# Mutating a minibinder against tRNA dimethylallyltransferase

The starting design is a helical minibinder of 70 residues: MTFLEFLKNSDNEAYKKLYEYFSTMVPEEGYPPDLNEDQILDLIDIYIDDEDDDDDKDEIKEAFSKYLDN

Its target is tRNA dimethylallyltransferase: MMQNLARDIDAILITGPTASGKSALAVKLAQRHGGVVINADSMQVYGTLKVLTARPDQSEMGGVEHFLYGHIPPGRAYSTGVWLREAEALVARLGKEGRLPVFVGGTGLYFKALTGGLSDMPEIPLETRKRLRTRLTEEGAEALHGELSARDPETAGRVRPSDGQRIVRALEIIEATGRPIGSYQQSRGPVIIDPARAQKIVVLPERPVLHGRIDRRFETMLARGAVEEVRALLALRLPPEMPVMKAIGVPQIAAMLKGEMSEKQVIEAGAAATRQYAKRQMTWFRNQLDETWQRIEDPDALG

Predicted complex (target, then binder):
């Protein structure tokens, strides 16, 4: 276990599902190390929906500088790539200042991108793709797995003989490039944070604790002005496909404002959607975070 | 057409469920999308594992192949 007080780390990375307490942990660790908090939640980048997305308020920031929160207008496109570029520039600046970046958020793809897990894959010519996918239909996955075993035995050992999509993907790469897919999967994208030099924490509360927090949180958000945030957002008349328009609570509160849902129904639907999102986040973390991530149930225990 | 646009525009109810999943797990992808194929396949696998009692699992497994046919 890496010591979190040592100055031989370049960053602290904290993830976990919504309502896990990860933001408070981030502030505590930033205070301890003289660091700053950097947002890794894709919904908290927007300038509106502060209450509804649980963006930290000034008292919650605990005198620690926070970056990449609320800086994007709700109608502006924003992507993992844009976030990564902003994070890279910020890390470079903080390095010159001698200040430790503490990333916190629930967007697992952001952490994967920071540590070079988004490798560039070669383009596959359309005719190669069509031919191999036709062969999958005509010959079946097991037959193509046999061919894969002869040409790329390492990948074949990792892919079920019934997984036609991955079998064909691996064959497409070999046919297009002459090299096995594993050589590209091991090639890393830009590494902004070296994962060997980061303290990595995932906050995973017991399910009943997490669900209790989620259920109470949505009632609190309605009492703290979430309805007015959604009213202001709706007045912008943004396209319905914009990410802020799909944030948990926005469709539910919009329905309430039209008289289609009661406040009680909004609380129930918002809490249910939040529990489902948290479940999806936890499944992501179990599948995508390796053993070097320290699993904790109670963020206060790292006190 | 991106994979997310394919799912969104489909009349297939299983693909609409998958679209909602992708939209929650990869915010901003529909605007503009930048998932590569390995990420798409990984997310489909995670969806299938996460949604144990979804009767549409076989249909979801084929969504990527159907996308490429369009």
């Amino acid at each position: 276990m890496m010591q979190n007080l040592a100055r031989d780390i370049d960053a602290i990375l904290i993830t976990g599902p919504t309502a896990s307490g990860k933001s408070a942990l981030a502030v505590k660790l930033a205070q301890r190390h003289g660091g700053v908090v950097i947002n890794a939640d894709s919904m908290q980048v927007y300038g509106t929906l502060k209450v509804l997305t649980a963006r930290p308020d000034q008292s919650e920031m605990g005198g620690v500088e926070h970056f990449l929160y609320g800086h994007i207008p709700p109608g502006r496109a924003y992507s993992t790539g844009v976030w990564l570029r902003e994070a890279e520039a910020l890390v470079a600046r903080l390095g010159k200042e001698g200040r430790l970046p503490v990333f916190v958020g629930g967007t697992g793809l952001y952490f994967k991108a920071l540590t070079g897990g988004l490798s560039d894959m070669p383009e596959i010519p359309l005719e190669t793709r069509k031919r191999l996918r036709t062969r999958l239909t005509e010959e079946g996955a097991e037959a193509l797995h046999g061919e894969l075993s002869a040409r790329d035995p390492e990948t074949a050992g990792r892919v079920r003989p019934s997984d036609g999509q991955r079998i064909v993907r691996a064959l497409e790469i070999i046919e297009a490039t002459g090299r096995p897919i594993g050589s590209y999967q091991q090639s890393r994208g830009p590494v902004i944070i070296d994962p060997a030099r980061a303290q990595k924490i995932v906050v995973l509360p017991e399910r009943p604790v997490l669900h209790g927090r989620i259920d109470r949180r949505f009632e609190t958000m309605l009492a703290r002005g979430a309805v007015e945030e959604v009213r202001a957002l709706l007045a912008l008349r943004l396209p319905p496909e914009m990410p802020v328009m799909k944030a948990i609570g926005v469709p539910q509160i919009a329905a309430m404002l039209k008289g289609e849902m009661s406040e009680k129904q909004v609380i129930e639907a918002g809490a249910a959607a939040t529990r489902q999102y948290a479940k999806r986040q936890m499944t992501w973390f179990r599948n995508q975070l390796d053993e070097t991530w320290q699993r904790i149930e109670d963020p206060d225990a790292l006190g | 057409m991106t994979f997310l646009e394919f799912l969104k525009n489909s009349d297939n109810e299983a693909y609409k469920k998958l679209y909602e999943y992708f939209s929650t797990m990869v915010p901003e992808e529909g605007y503009p999308p930048d998932l590569n194929e390995d990420q798409i396949l990984d997310l489909i696998d995670i969806y299938i594992d996460d949604e144990d009692d979804d009767d549409d699992k076989d249909e979801i497994k084929e969504a990527f192949s159907k996308y490429l046919d369009n």

Binder helix 2 rests against the target's Tyr277, Arg280 and Trp284. Helix 3 pairs acidic side chains with target Arg129, Arg166 and Arg169 and sets Ile46 against target Trp284, while Leu68 in helix 4 leans on target Arg129 and Arg133.

Every structure and binding effect here comes from a prediction model, with nothing measured. Mutations are in the binder, and each mutant is compared with the parent sequence, the best design up to that point.

## 1. Leu43Met/Asp45Trp/Asp50Lys

Leu43Met/Asp45Trp/Asp50Lys is predicted to impair binding. In the parent, Leu43 touches target Trp284, Asp45 pairs with target Arg166, and Asp50 hydrogen-bonds to target Lys279 and Thr283. The mutant cannot be placed reliably. Removing acids and adding lysine plausibly suits this basic surface poorly, though no mutation is isolated.

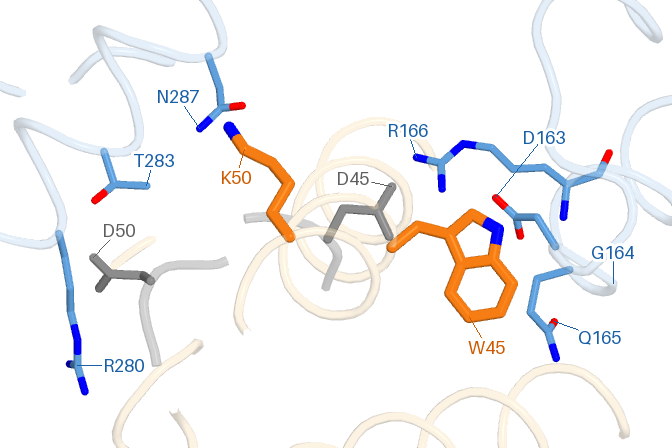
Asp45Trp and Asp50Lys on the parent's pose, with old side chains gray, new ones orange, and target residues including Arg166, Arg280 and Thr283 blue. Only one of the repeated predictions is pictured each time, with dashes for its possible hydrogen bonds; the discussion ignores those that don't recur across predictions.

## 2. Ile46Lys

With Ile46Lys, predicted affinity decreases. Isoleucine nestles against target Thr283, Trp284 and Asn287, whereas the mutant has no dependable binding mode. A charged amine is probably costly to bury here.

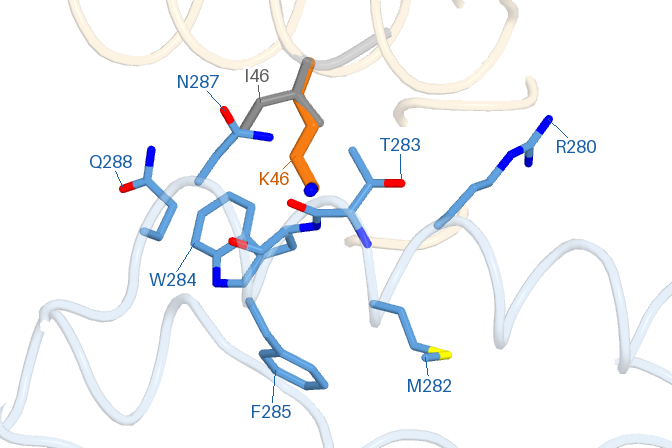
Ile46Lys on the parent's pose, near target Thr283, Trp284 and Asn287.

## 3. Asp42Leu

Asp42Leu leaves predicted affinity about the same. A salt bridge to target Arg166 gives way to packing against target Gln288. Elsewhere, binder Asn36 gains a hydrogen bond and Glu51 loses a salt bridge. The gains may offset the losses, and the parent sequence stays.

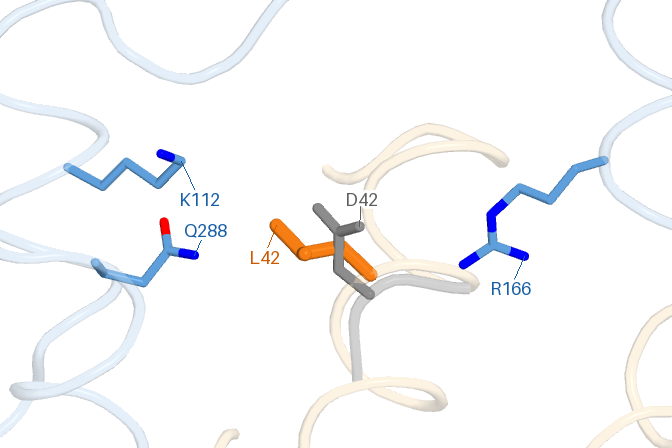
Asp42Leu with target Lys112, Arg166 and Gln288.

## 4. Tyr31Leu/Leu35Val/Leu41Val

The Tyr31Leu/Leu35Val/Leu41Val mutant is a poorer predicted binder. Beforehand, Leu41 lies against target Gln165 and Arg166, Leu35 grazes target Leu109, and Tyr31 has no consistent partner. With all three shortened, placement becomes uncertain, perhaps through lost packing.

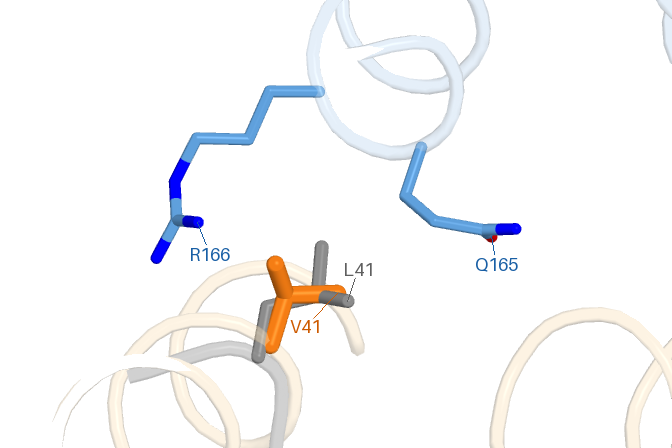
Leu41Val on the parent's pose, beside target Gln165 and Arg166.

## 5. Glu29Gln/Tyr47Phe/Lys61Arg

Glu29Gln/Tyr47Phe/Lys61Arg is predicted to improve binding. Previously unengaged positions now meet the target, Gln29 at its Pro243 and Phe47 at its Arg280, while position 61 still only brushes its Gln165. The new packing may outweigh the loss of Asp50's backbone hydrogen bond to target Lys279 and Glu51's salt bridge to target Arg280. Credit cannot be divided among the mutations, and all three enter the parent sequence.

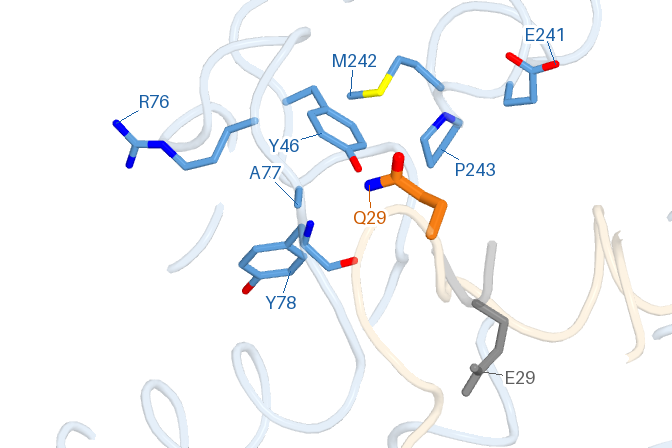
Glu29Gln near target Tyr78, Glu241 and Pro243.

## 6. Lys57Glu

With Lys57Glu, predicted affinity increases greatly. Neither residue at this helix 4 position keeps contact with the target, yet the binder shifts. Its Glu20 gains a salt bridge to target Arg280, and its Glu28 hydrogen-bonds to target Tyr277 and, through the backbone, Thr107. Binder Lys8, Pro27 and Glu28 give up contacts with target Glu241, Ser42 and Thr80, respectively.

The effect appears indirect: extra negative charge may complement this arginine-rich site, or alter how the binder's helices settle. Glu57 is carried forward.

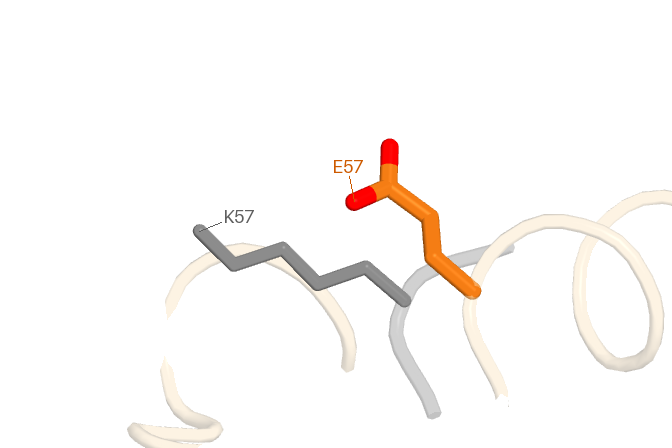
Lys57Glu, with no target residue close enough to draw.

## 7. Met25Val/Pro27Phe/Pro33Leu

Met25Val/Pro27Phe/Pro33Leu is far less likely to bind, by the model. Met25 spans target Tyr277, Arg280 and Trp284 in the parent, while the prolines make little or no contact. No convincing complex emerges for the mutant. Valine may lack methionine's reach, and replacing prolines could reshape the backbone.

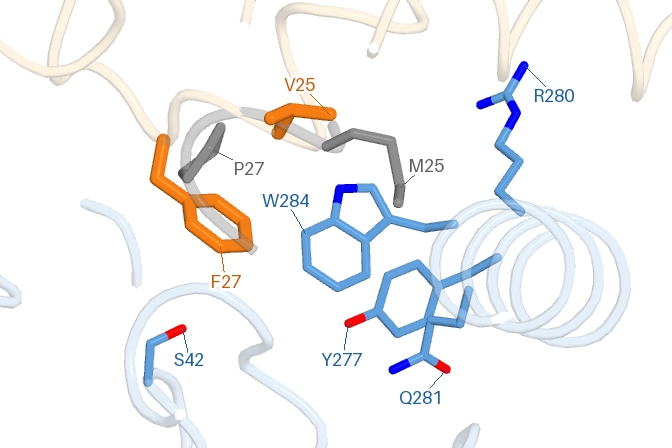
Met25Val and Pro27Phe on the parent's pose, with target Ser42, Tyr277, Arg280 and Trp284.

## 8. Tyr31Arg/Phe64Tyr/Leu68Ile

The modelled interface deteriorates sharply with Tyr31Arg/Phe64Tyr/Leu68Ile. In the current parent, Tyr31 lies against target Leu109 and Trp284 and hydrogen-bonds to the latter; arginine holds neither. Position 64 loses its faint contacts, and Ile68 only skims target Arg129 and Arg133, where leucine packs. The binder shifts, and its Glu28 releases target Thr107 and Tyr277. Losing the Tyr31 ring is one plausible cause among several.

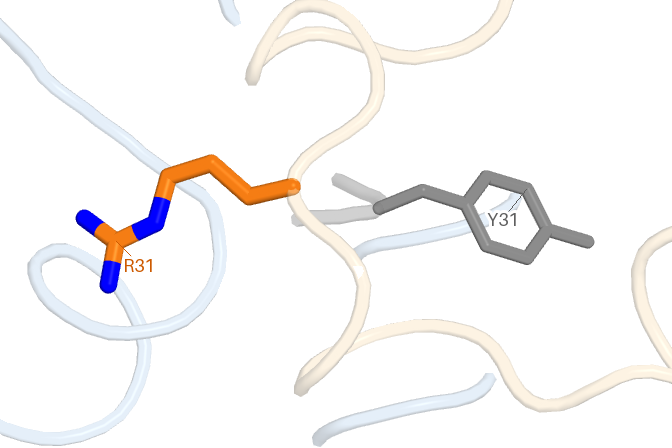
Tyr31Arg, with the parent laid onto the mutant's pose and no target residue near enough to draw.

## 9. Leu18Ile/Thr24Ala/Glu37Asp

Leu18Ile/Thr24Ala/Glu37Asp gives a much poorer predicted binder. The parent's Glu37 bridges target Arg129 and Arg169, its Thr24 is marginal to the interface, and its Leu18 makes no lasting contact. The model cannot settle where the mutant sits. Aspartate may be too short for the bridges, but either other mutation could be responsible.

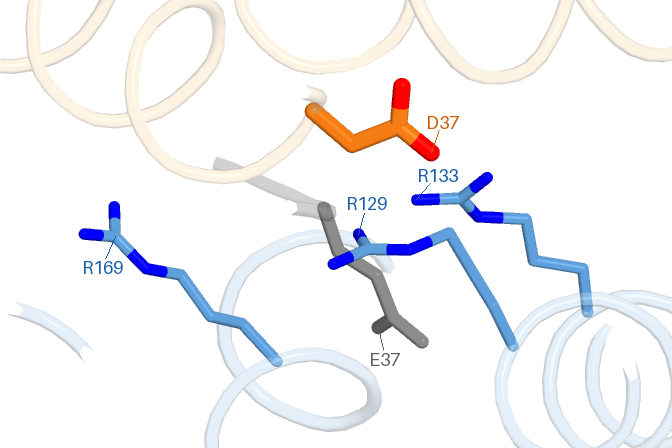
Glu37Asp with target Arg129, Arg133 and Arg169.

## 10. Phe22Ile

Phe22Ile is predicted to impair binding severely. Neither side chain engages the target, but the binder moves. Its Glu28 loses target Thr107 and Tyr277, while new contacts form with target Val82, Leu109 and Arg133. Phenylalanine may support helix 2 from within the binder.

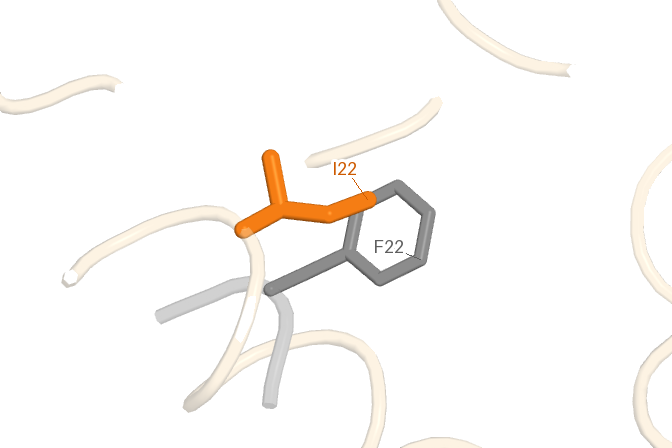
Phe22Ile, with no target residue within drawing range.

## 11. Thr24Ala

For Thr24Ala alone, predicted affinity decreases steeply. Threonine lightly touches target Tyr277 and Arg280; alanine sits against target Arg280 and Trp284, but in a different binding arrangement. Threonine may therefore help set the orientation, and its loss could be enough to account for mutant 9.

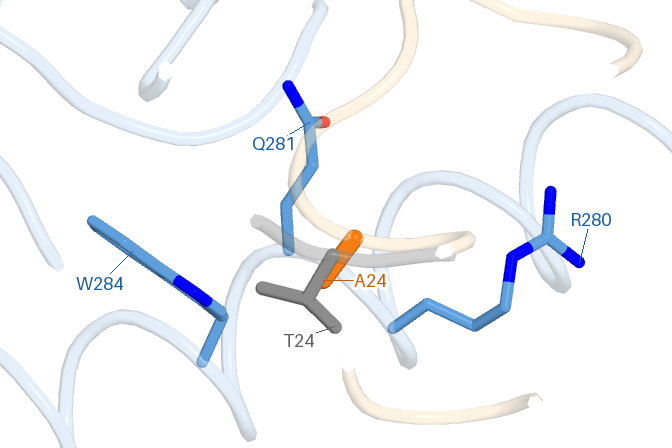
Thr24Ala near target Arg280, Gln281 and Trp284, with the parent laid onto the mutant's pose.

## 12. Leu68Tyr

Leu68Tyr makes the design much less likely to bind, by the model. Tyrosine keeps leucine's contact with target Arg129 but not Arg133. Binder Glu28 again loses its hydrogen bonds, although Met25, Leu35 and Asn36 gain contacts. Leucine's shape may fit the arginines' nonpolar stems better than a bulky ring, or the differently branched isoleucine of mutant 8.

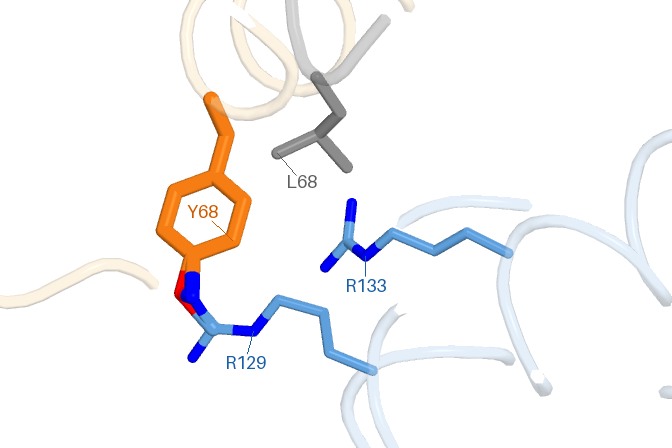
Leu68Tyr beside target Arg129 and Arg133.

## 13. Leu41Asn

With Leu41Asn, the modelled interface deteriorates greatly. Leucine rests on target Arg169 and makes a backbone hydrogen bond to target Arg166. Asparagine keeps that bond, packs against Arg166 and hydrogen-bonds to target Gln165, but leaves Arg169 as the binder docks differently. Polar contact seems a poor substitute for leucine's packing.

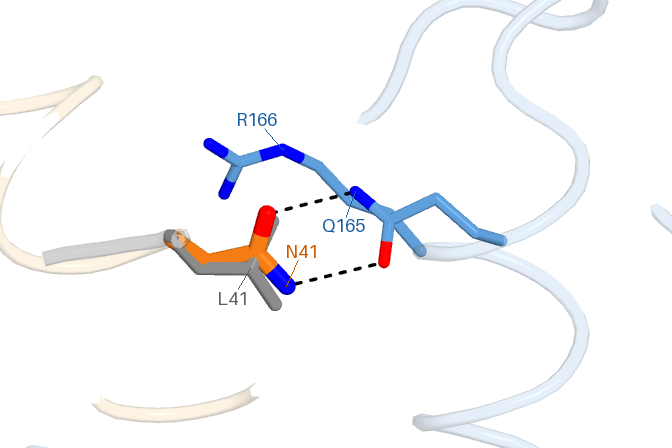
Leu41Asn near target Gln165 and Arg166, with the parent laid onto the mutant's pose.

## 14. Leu41Val

Leu41Val is a far poorer predicted binder. Valine keeps neither of leucine's contacts with target Arg166 and Arg169, and binder Ser65 loses its hydrogen bond to target Gln165. Together with the asparagine result, this suggests that position 41 needs reach as well as nonpolar character. Both replacements also favor helices less than leucine does.

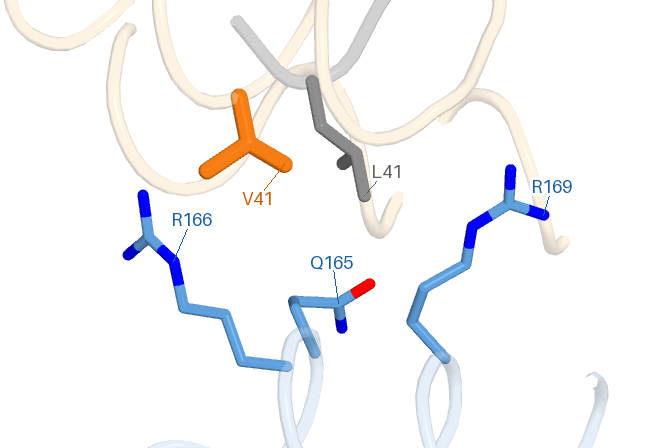
Leu41Val with target Gln165, Arg166 and Arg169.

## 15. Tyr21Ser/Gly30Met/Leu68Lys

Predicted affinity decreases sharply for Tyr21Ser/Gly30Met/Leu68Lys. In the parent, Tyr21 leans on target Arg280, the Gly30 backbone hydrogen-bonds to target Thr80, and Leu68 meets target Arg129 and Arg133. The mutant has no trustworthy placement. A lost ring, a crowded loop and a positive charge beside arginines could each contribute.

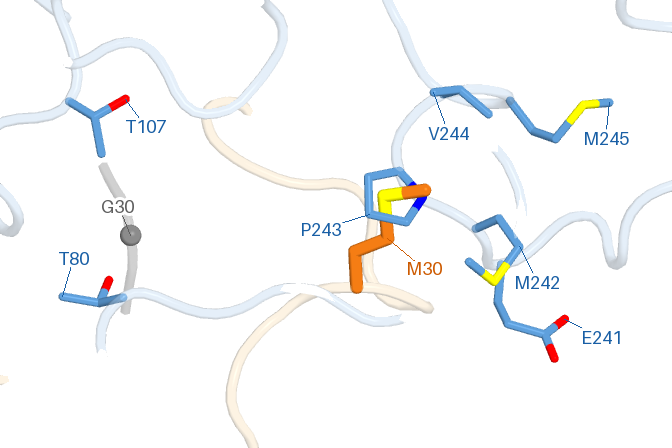
Gly30Met on the parent's pose, near target Thr80, Thr107 and Pro243.

## 16. Glu20Leu

Glu20Leu is predicted to impair binding greatly. Glutamate forms a salt bridge with target Arg280, which leucine merely grazes. With no other contact changing, the lost charge pair is the likeliest explanation.

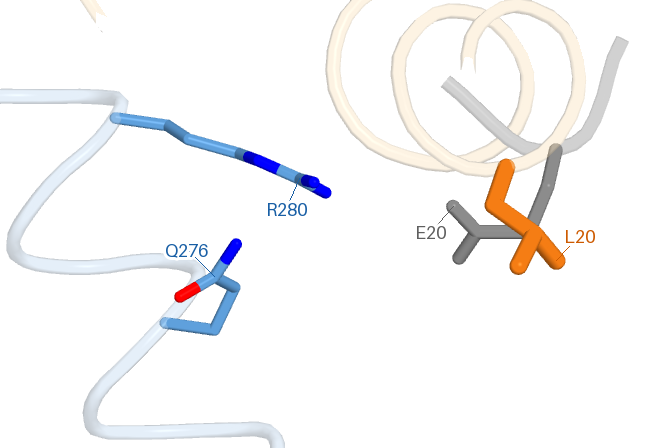
Glu20Leu beside target Gln276 and Arg280.

## The best design and what the target wants

Mutant 6, carrying Glu29Gln/Tyr47Phe/Lys57Glu/Lys61Arg, is the best overall. It is a far better predicted binder than the start, with a confidently modelled interface.

Its sequence is: MTFLEFLKNSDNEAYKKLYEYFSTMVPEQGYPPDLNEDQILDLIDIFIDDEDDDDDEDEIREAFSKYLDN

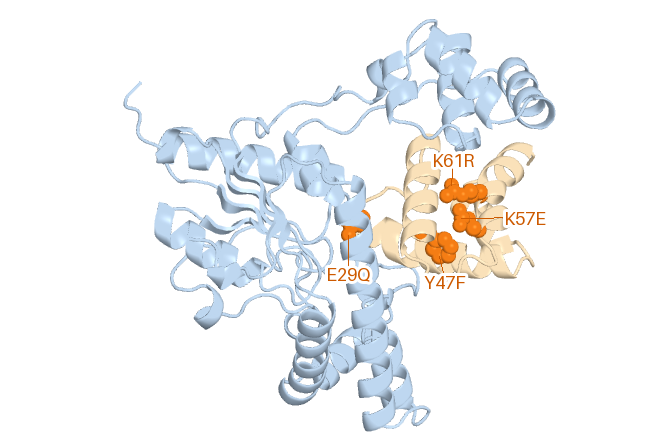
The final complex, with the target pale blue, the binder pale orange and side chains that differ from the start as orange spheres.

The predictions favor an acidic binder with well-fitted nonpolar side chains among its charges. Binder Glu20 pairs with target Arg280, while Glu37, Asp38, Asp42 and Asp45 meet the target's cluster of Arg129, Arg166 and Arg169. Not every acid appears essential, since position 42 tolerates leucine in the starting design. Away from the contact surface, glutamate is strongly preferred to lysine at binder position 57.

For packing, the model favors leucine at binder positions 41 and 68, against target arginines, and isoleucine at 46, against target Trp284. Binder Met25, Gln29 and Tyr31 also gather around that tryptophan, with Gln29 now hydrogen-bonding to the target backbone at Gly106, Gly108 and Leu109, although these three are tested only in combinations. Binder Glu28's hydrogen bonds to target Thr107 and Tyr277 accompany the largest predicted gain and vanish in several poorer mutants.

The predictions disfavor lysine at binder position 46, shorter or polar side chains at 41, a bulky ring at 68 and loss of the acid at 20. They also favor keeping Phe22 and Thr24, which contact the target little or not at all but appear to hold the binder in position.